The site on Myxoctovirus p18 poses a problem of mixed chemistry. One helix presents tyrosine, leucine and phenylalanine side chains, while charged and hydroxyl groups lie close by, so a binder has to cover nonpolar surface and accommodate polar neighbors at once. Every structure and outcome described here is computed, and none is measured.

The target sequence, which may be a single domain of p18: MTCIGIHVTASGMRTATKALRLDASEVQRVANLRWAKGRGLADFTGPVEDYLLKSARLFHTTPRLHGRQVWWFGPSKCGSMALVYVELLSRPLWERHLAELAAAQS

The starting design, an 84-residue minibinder: SKEEAREFILSLADRAINMSLDLPSLKEIKDFLEKISKELFGSGEFTAGLSSEEIEELKKEIVSRKRKELDEQGISYDDVMASQ

The binder's first helix runs along the site, supported by its second helix and a loop. Each candidate is built from, and compared with, the parent sequence, meaning the best design so far.

The first candidate, F8N+S11H+L12F, alters first-helix residues that all touch the target's Tyr51. Binder Phe8 also reaches target Asp50 and Leu93, and binder Leu12 reaches Ser55, Leu58 and Phe59. With these mutations in place, predicted affinity holds, and the parent stays. Binder Asn8 has no steady contact, Phe12 keeps the leucine's partners, and His11 hydrogen-bonds to target Tyr51 and Glu87. The new bonds may offset the lost ring.

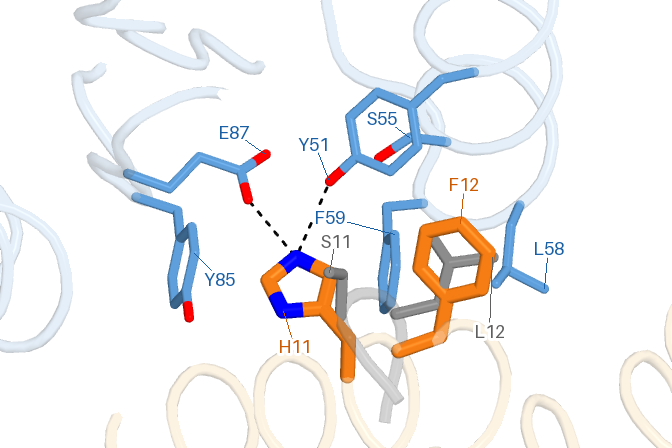
L12F and S11H near target Tyr51, Phe59 and Glu87, with old side chains in gray, new ones in orange and target residues in blue. The close-ups each come from a single predicted structure, whose polar contacts are dashed; the discussion ignores those that don't recur across predictions.

E39A+E45K replaces a second-helix glutamate that rests on target Leu58 and a loop glutamate that rests on target Lys54. Once it is made, the binder is expected to grip about as tightly as the parent, which is retained. Both new residues only graze those partners, suggesting that neither original contact contributes much.

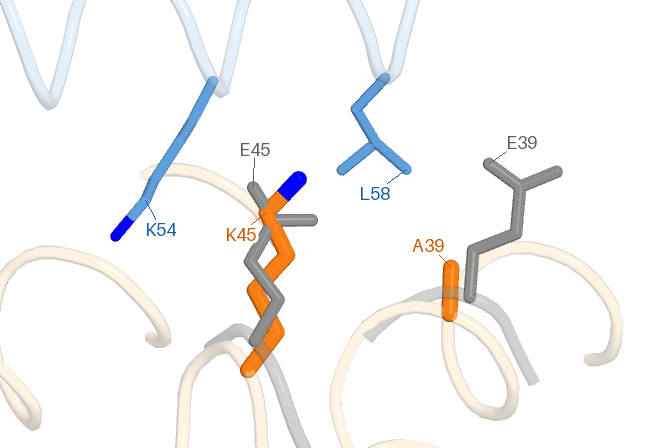
E45K and E39A beside target Lys54 and Leu58.

In E7Q+M19V, the outgoing glutamate brushes target Ser90 and Pro92, and the methionine lies against target Phe59. Modelled binding is flat, so neither mutation is kept. Binder Gln7 settles on Ser90, while the shorter Val19 finds no lasting partner. The methionine appears dispensable.

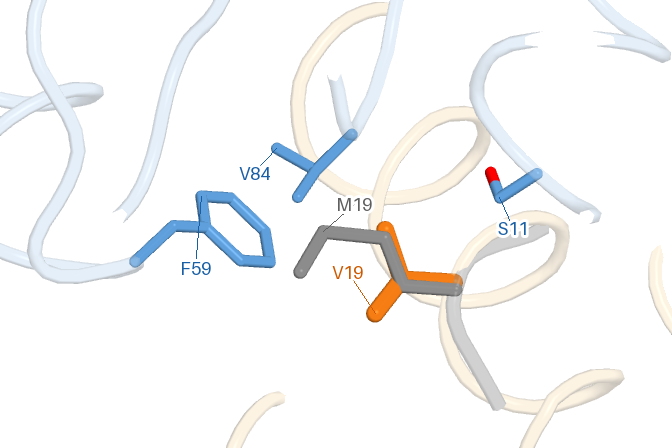
M19V with target Ser11, Phe59 and Val84.

S11F+M19F puts rings where the binder's serine meets target Tyr51 and its methionine meets target Phe59. It likely makes a far looser binder and is discarded. Binder Phe11 extends to target Ser90 and Leu93, and Phe19 to Val84 and Tyr85, but binder Asp22 loses its packing on target Ala10 and Ser11. The added bulk may lever that end of the helix away.

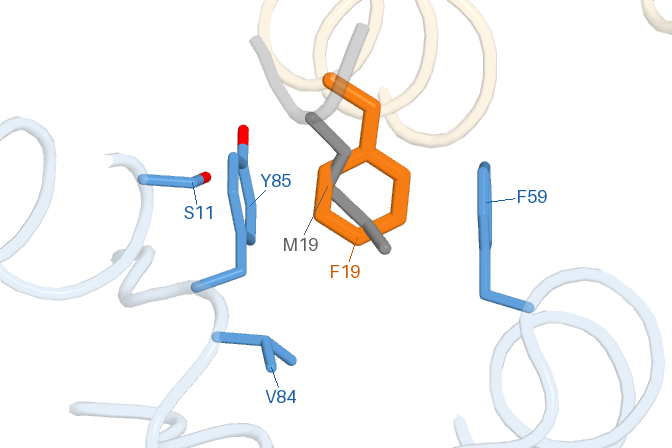
M19F among target Phe59, Val84 and Tyr85.

E45D+F46H+E72D changes the loop pair that leans on target Lys54, along with a third-helix glutamate at the fringe of target Lys18. Predicted affinity falls, and the parent stands. Neither aspartate holds a contact, though binder His46 still meets Lys54. Shorter acids and a more polar ring may cover this edge less well.

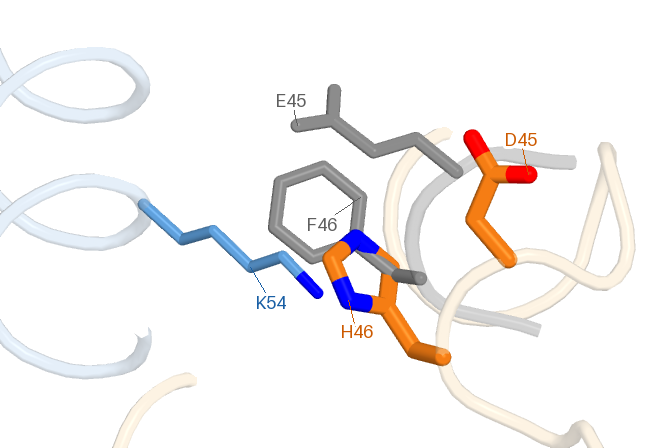
F46H and E45D next to target Lys54.

E4Q+E72R removes a binder glutamate salt-bridged to target Arg96 and the one that skirts target Lys18. The binder is now expected to grip more tightly, and this candidate becomes the parent sequence. Binder Gln4 only skims target Pro47, Asp50 and Arg96, and Arg72 sits near the like charge of Lys18. A new hydrogen bond from binder Glu7 to target Ser90 may help, but the contacts do not readily explain the gain.

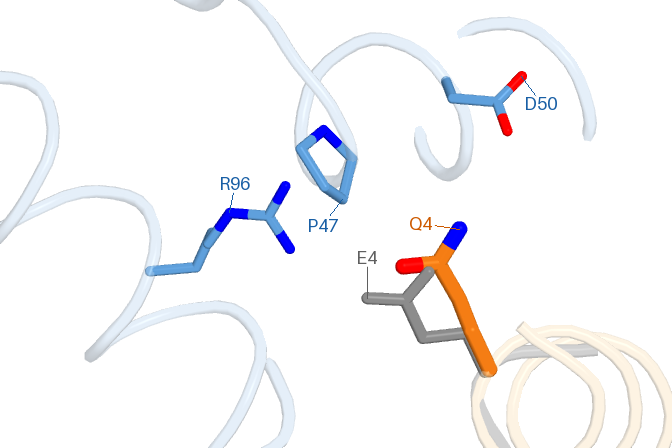
E4Q near target Pro47, Asp50 and Arg96.

F32N+I36L acts on the second helix, where both original residues touch target Phe59 and the isoleucine also touches Leu58. Computed binding is down, and the pair is dropped. Neither replacement stays in contact with the target. Asparagine is a poor substitute for a nonpolar ring, and leucine branches differently from isoleucine, so either could uncover the patch.

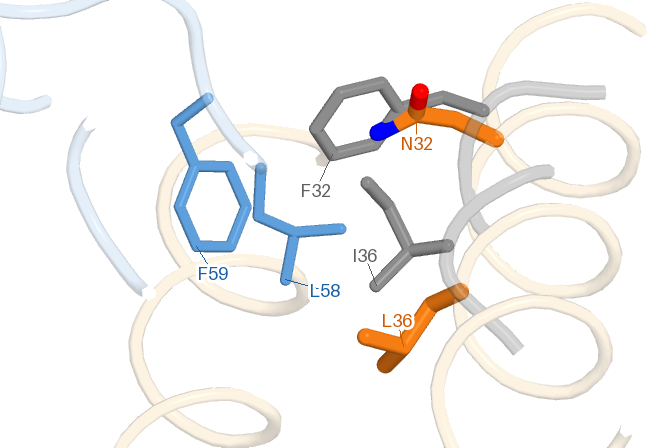
I36L and F32N facing target Leu58 and Phe59.

R15K+F46T exchanges an arginine that hydrogen-bonds to target Ser55 and Thr61 and lies against Phe59, Trp72 and Tyr85, together with the loop phenylalanine on target Lys54. The likely result is a much looser binder, leaving the parent unchanged. Binder Lys15 keeps the aromatic neighbors, bonds to target Tyr51 and Ser55, and forms a salt bridge with Glu87, whereas Thr46 loses contact. The missing loop ring is a plausible cause, although placing lysine's compact charge among aromatic rings could also be costly.

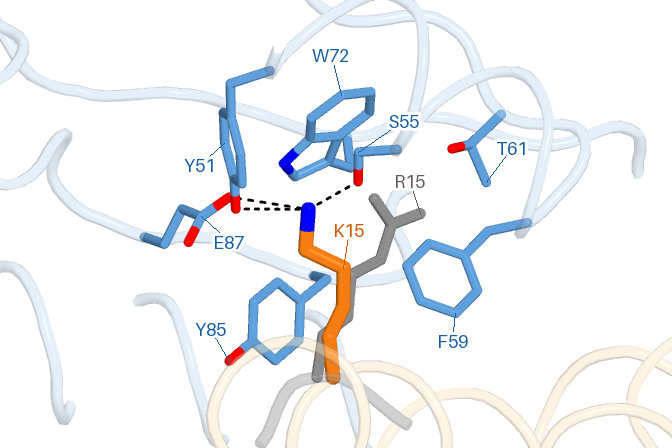
R15K surrounded by target Tyr51, Ser55, Phe59, Trp72, Tyr85 and Glu87.

I36F+E45K+F46Y alters the isoleucine on target Leu58 and Phe59 and the loop pair on target Lys54, whose glutamate also pairs with target Arg57 in this parent. Predicted affinity drops sharply, and nothing is carried forward. Binder Phe36 keeps both partners and Tyr46 adds Leu58, but Lys45 forfeits the salt bridge, and several first-helix contacts vanish. Since E45K was tolerated earlier, the larger side chains may be prying the binder out of position.

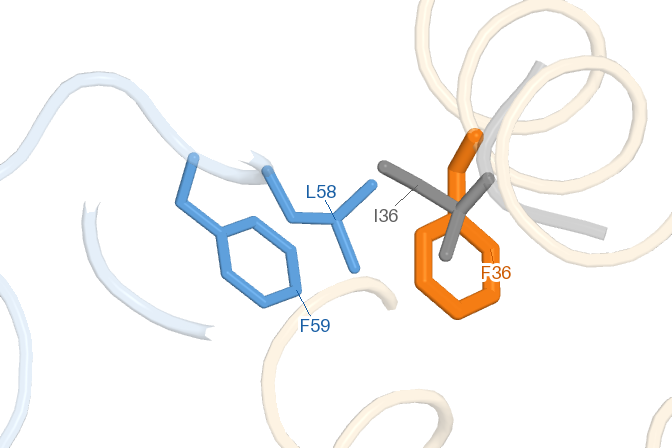
I36F against target Leu58 and Phe59.

R15V+N18M+F46D replaces the arginine in the target's aromatic cluster, the phenylalanine on target Lys54, and an asparagine that bonds to target Ser11 and Arg14 and touches Tyr85. The expected grip is far looser, and the candidate is set aside. No reliable bound arrangement emerges, so new contacts cannot be read. Losing polar bonds and a ring together may simply be too much.

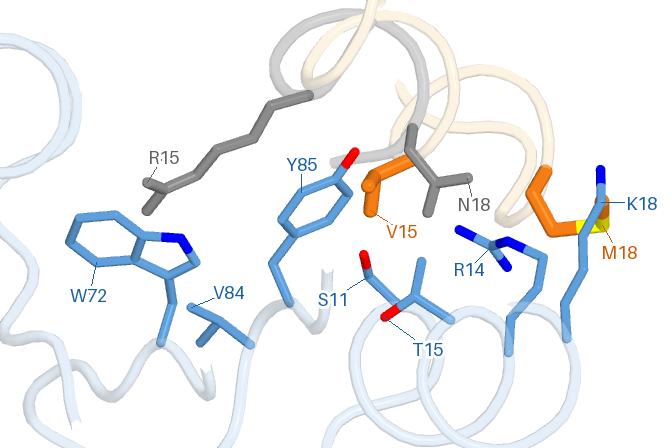
R15V and N18M laid onto the earlier design's pose, near target Ser11, Arg14, Trp72 and Tyr85.

N18Y+D22Q+E39I changes the same asparagine, the glutamate on target Leu58, and an aspartate that touches target Ala10, bonds to the backbone of target Ser11 and pairs with Arg14. Modelled binding declines, so the parent remains. Binder Tyr18 bonds to target Lys18, Gln22 bonds to target Thr9, and Ile39 stays on Leu58. These bonds apparently fail to replace the hydrogen bonds and salt bridge to target Arg14.

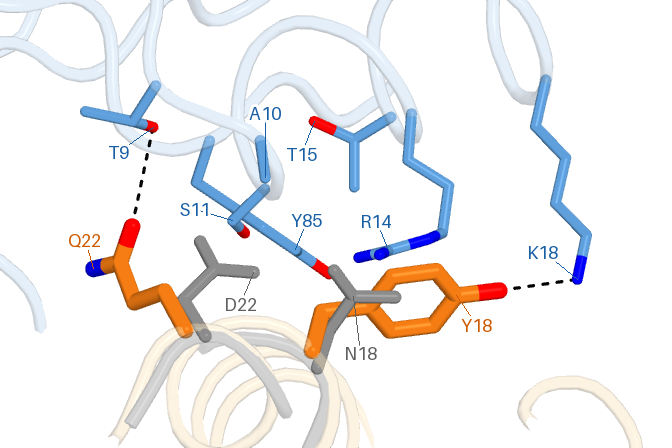
N18Y and D22Q near target Thr9, Ser11, Arg14, Lys18 and Tyr85.

E39M+F46H revisits the binder residues resting on target Leu58 and Lys54, respectively. It likely loosens binding greatly and is not adopted. Binder Met39 keeps Leu58, but His46 has no stable contact, and binder Ile36 slips off Leu58. Suspicion falls on position 46, since every candidate that changes it fares worse, though it is never changed alone.

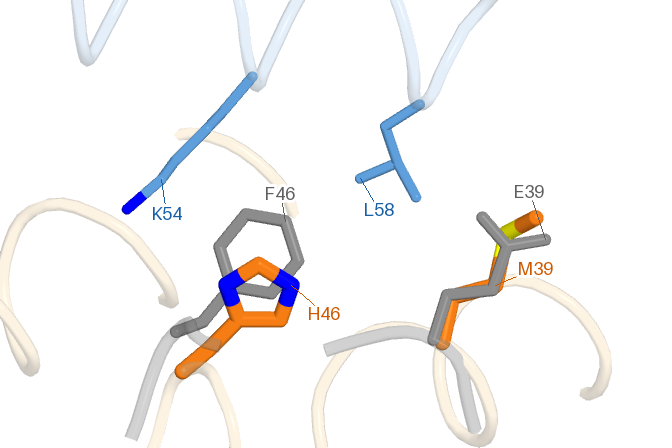
E39M and F46H with target Lys54 and Leu58.

F8D+D22W swaps the ring on target Asp50, Tyr51 and Leu93 and the aspartate paired with target Arg14. Predicted affinity falls steeply, and the parent is kept. Binder Asp8 still touches Tyr51 but brings its negative charge close to Asp50, while Trp22 covers target Ala10, Ser11 and Arg14 without the former polar bonds. Repulsion at one end of the helix probably compounds a lost salt bridge at the other.

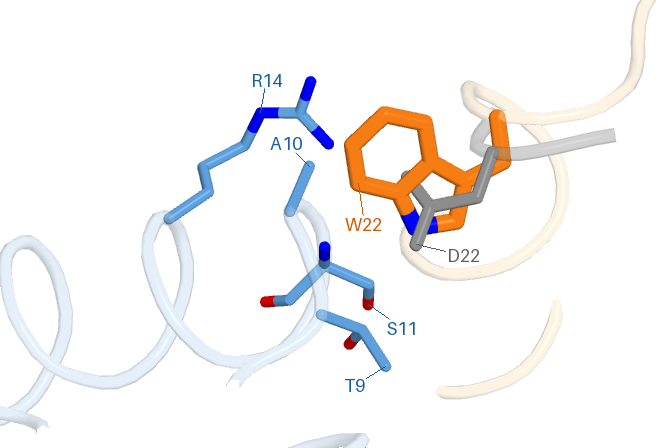
D22W beside target Ala10, Ser11 and Arg14.

F8L+F32L trades that same first-helix ring, and the second-helix ring on target Phe59, for leucines. The binder is expected to grip more loosely, and both mutations are left behind. Binder Leu8 retains only target Tyr51, and Leu32 has no persistent contact. Because the earlier candidate containing F8N held level, lost reach at position 32 may matter more, although His11 could have compensated in that case.

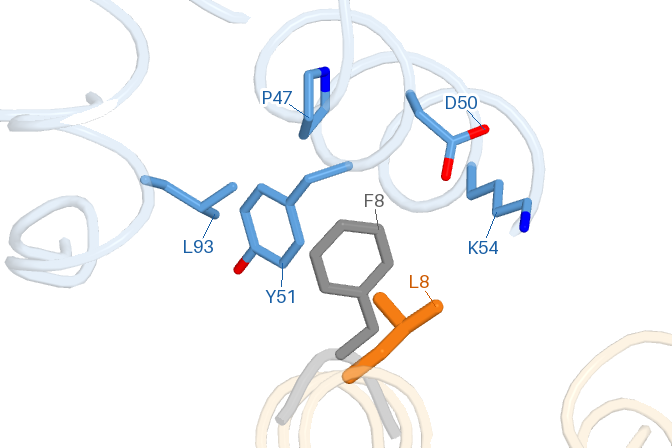
F8L near target Asp50, Tyr51 and Leu93.

L12A+R15Q shortens the leucine on target Tyr51, Ser55 and Leu58 and the arginine that bonds to target Ser55 and Thr61 amid the aromatic cluster. Computed binding is up, and this becomes the parent sequence. Binder Ala12 touches target Phe59, and Gln15 keeps Ser55, Phe59 and Tyr85. Binder Phe8 leaves target Leu93 and gains Lys54, Ser55 and Leu58. The smaller residues may let the helix seat more closely, and glutamine offers a hydrogen bond without burying a charge.

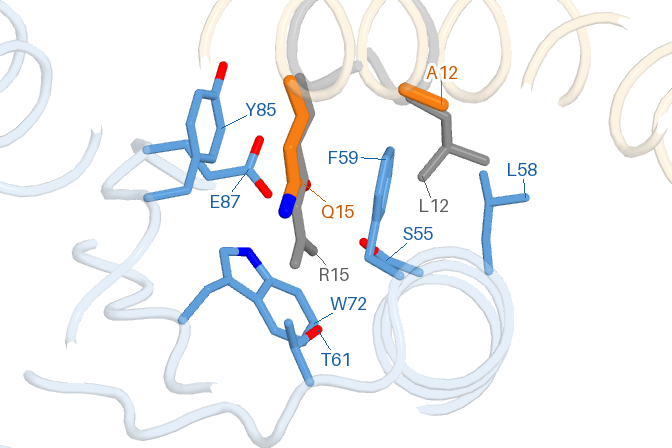
R15Q and L12A with target Ser55, Leu58, Phe59 and Tyr85.

N18Q+L40P lengthens the asparagine that bonds to target Arg14 and touches Thr15 and Tyr85, and replaces a second-helix leucine on target Leu58. It likely gives a looser binder, so the parent is unchanged. Binder Gln18 preserves those contacts and adds a backbone hydrogen bond with target Ser11, while Pro40 hardly reaches Leu58. Proline, which lacks the amide hydrogen that a helix needs, is the likelier liability.

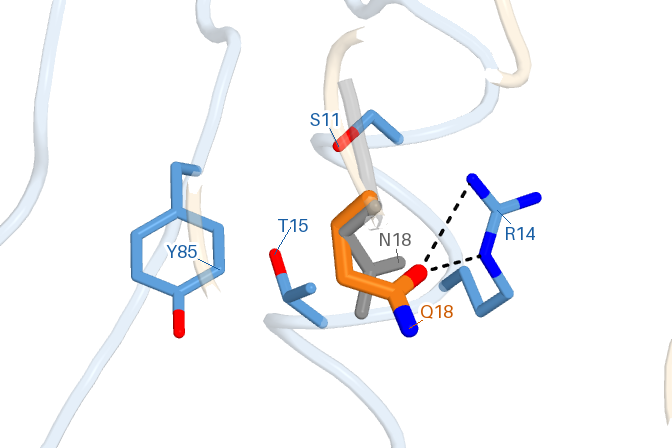
N18Q among target Ser11, Arg14, Thr15 and Tyr85.

N18Q+M19R+E39Q combines that asparagine change with mutations of the methionine, now on target Phe59 and Val84, and the glutamate on target Leu58. Predicted affinity rises, and all three are carried forward. Binder Gln18 maintains the bonds to target Arg14, Arg19 touches Val84 but not Phe59, and Gln39 remains on Leu58. No new contact accounts for the gain. The result does support the idea that proline was the problem in the preceding candidate.

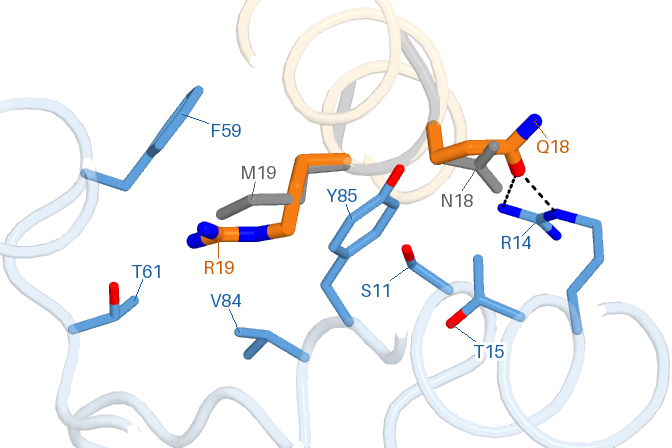
N18Q and M19R near target Arg14, Thr15, Phe59, Val84 and Tyr85.

This candidate is the best overall. It carries E4Q+L12A+R15Q+N18Q+M19R+E39Q+E72R and is predicted, with a confidently modelled interface, to bind far better than the starting design.

The final sequence: SKEQAREFILSAADQAIQRSLDLPSLKEIKDFLEKISKQLFGSGEFTAGLSSEEIEELKKEIVSRKRKELDRQGISYDDVMASQ

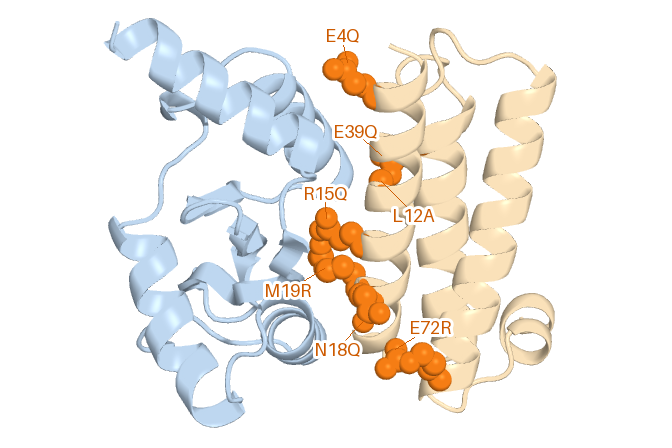
The final complex, with the target in pale blue, the binder in pale orange and side chains that differ from the start as orange spheres.

The predictions favor a binder that covers the target's Tyr51, Lys54, Leu58 and Phe59 with well-fitted nonpolar side chains: Phe8 and the small Ala12 from the first helix, Phe32, Ile36 and Leu40 from the second, and Phe46 from the loop. Against target Phe59 and Tyr85, they favor a neutral glutamine at binder position 15. Target Arg14 is best met by an amide at position 18 and an aspartate at 22. Binder positions 19, 39 and 45 appear more tolerant.

Worth avoiding are an acid at binder position 8, paired bulky rings at 11 and 19, proline at 40, and replacements for Phe32, Ile36, Phe46 or Asp22. Because the mutations always come in groups, each preference is an inference. Taken together, they suggest that this target rewards close fit more than added bulk or additional salt bridges.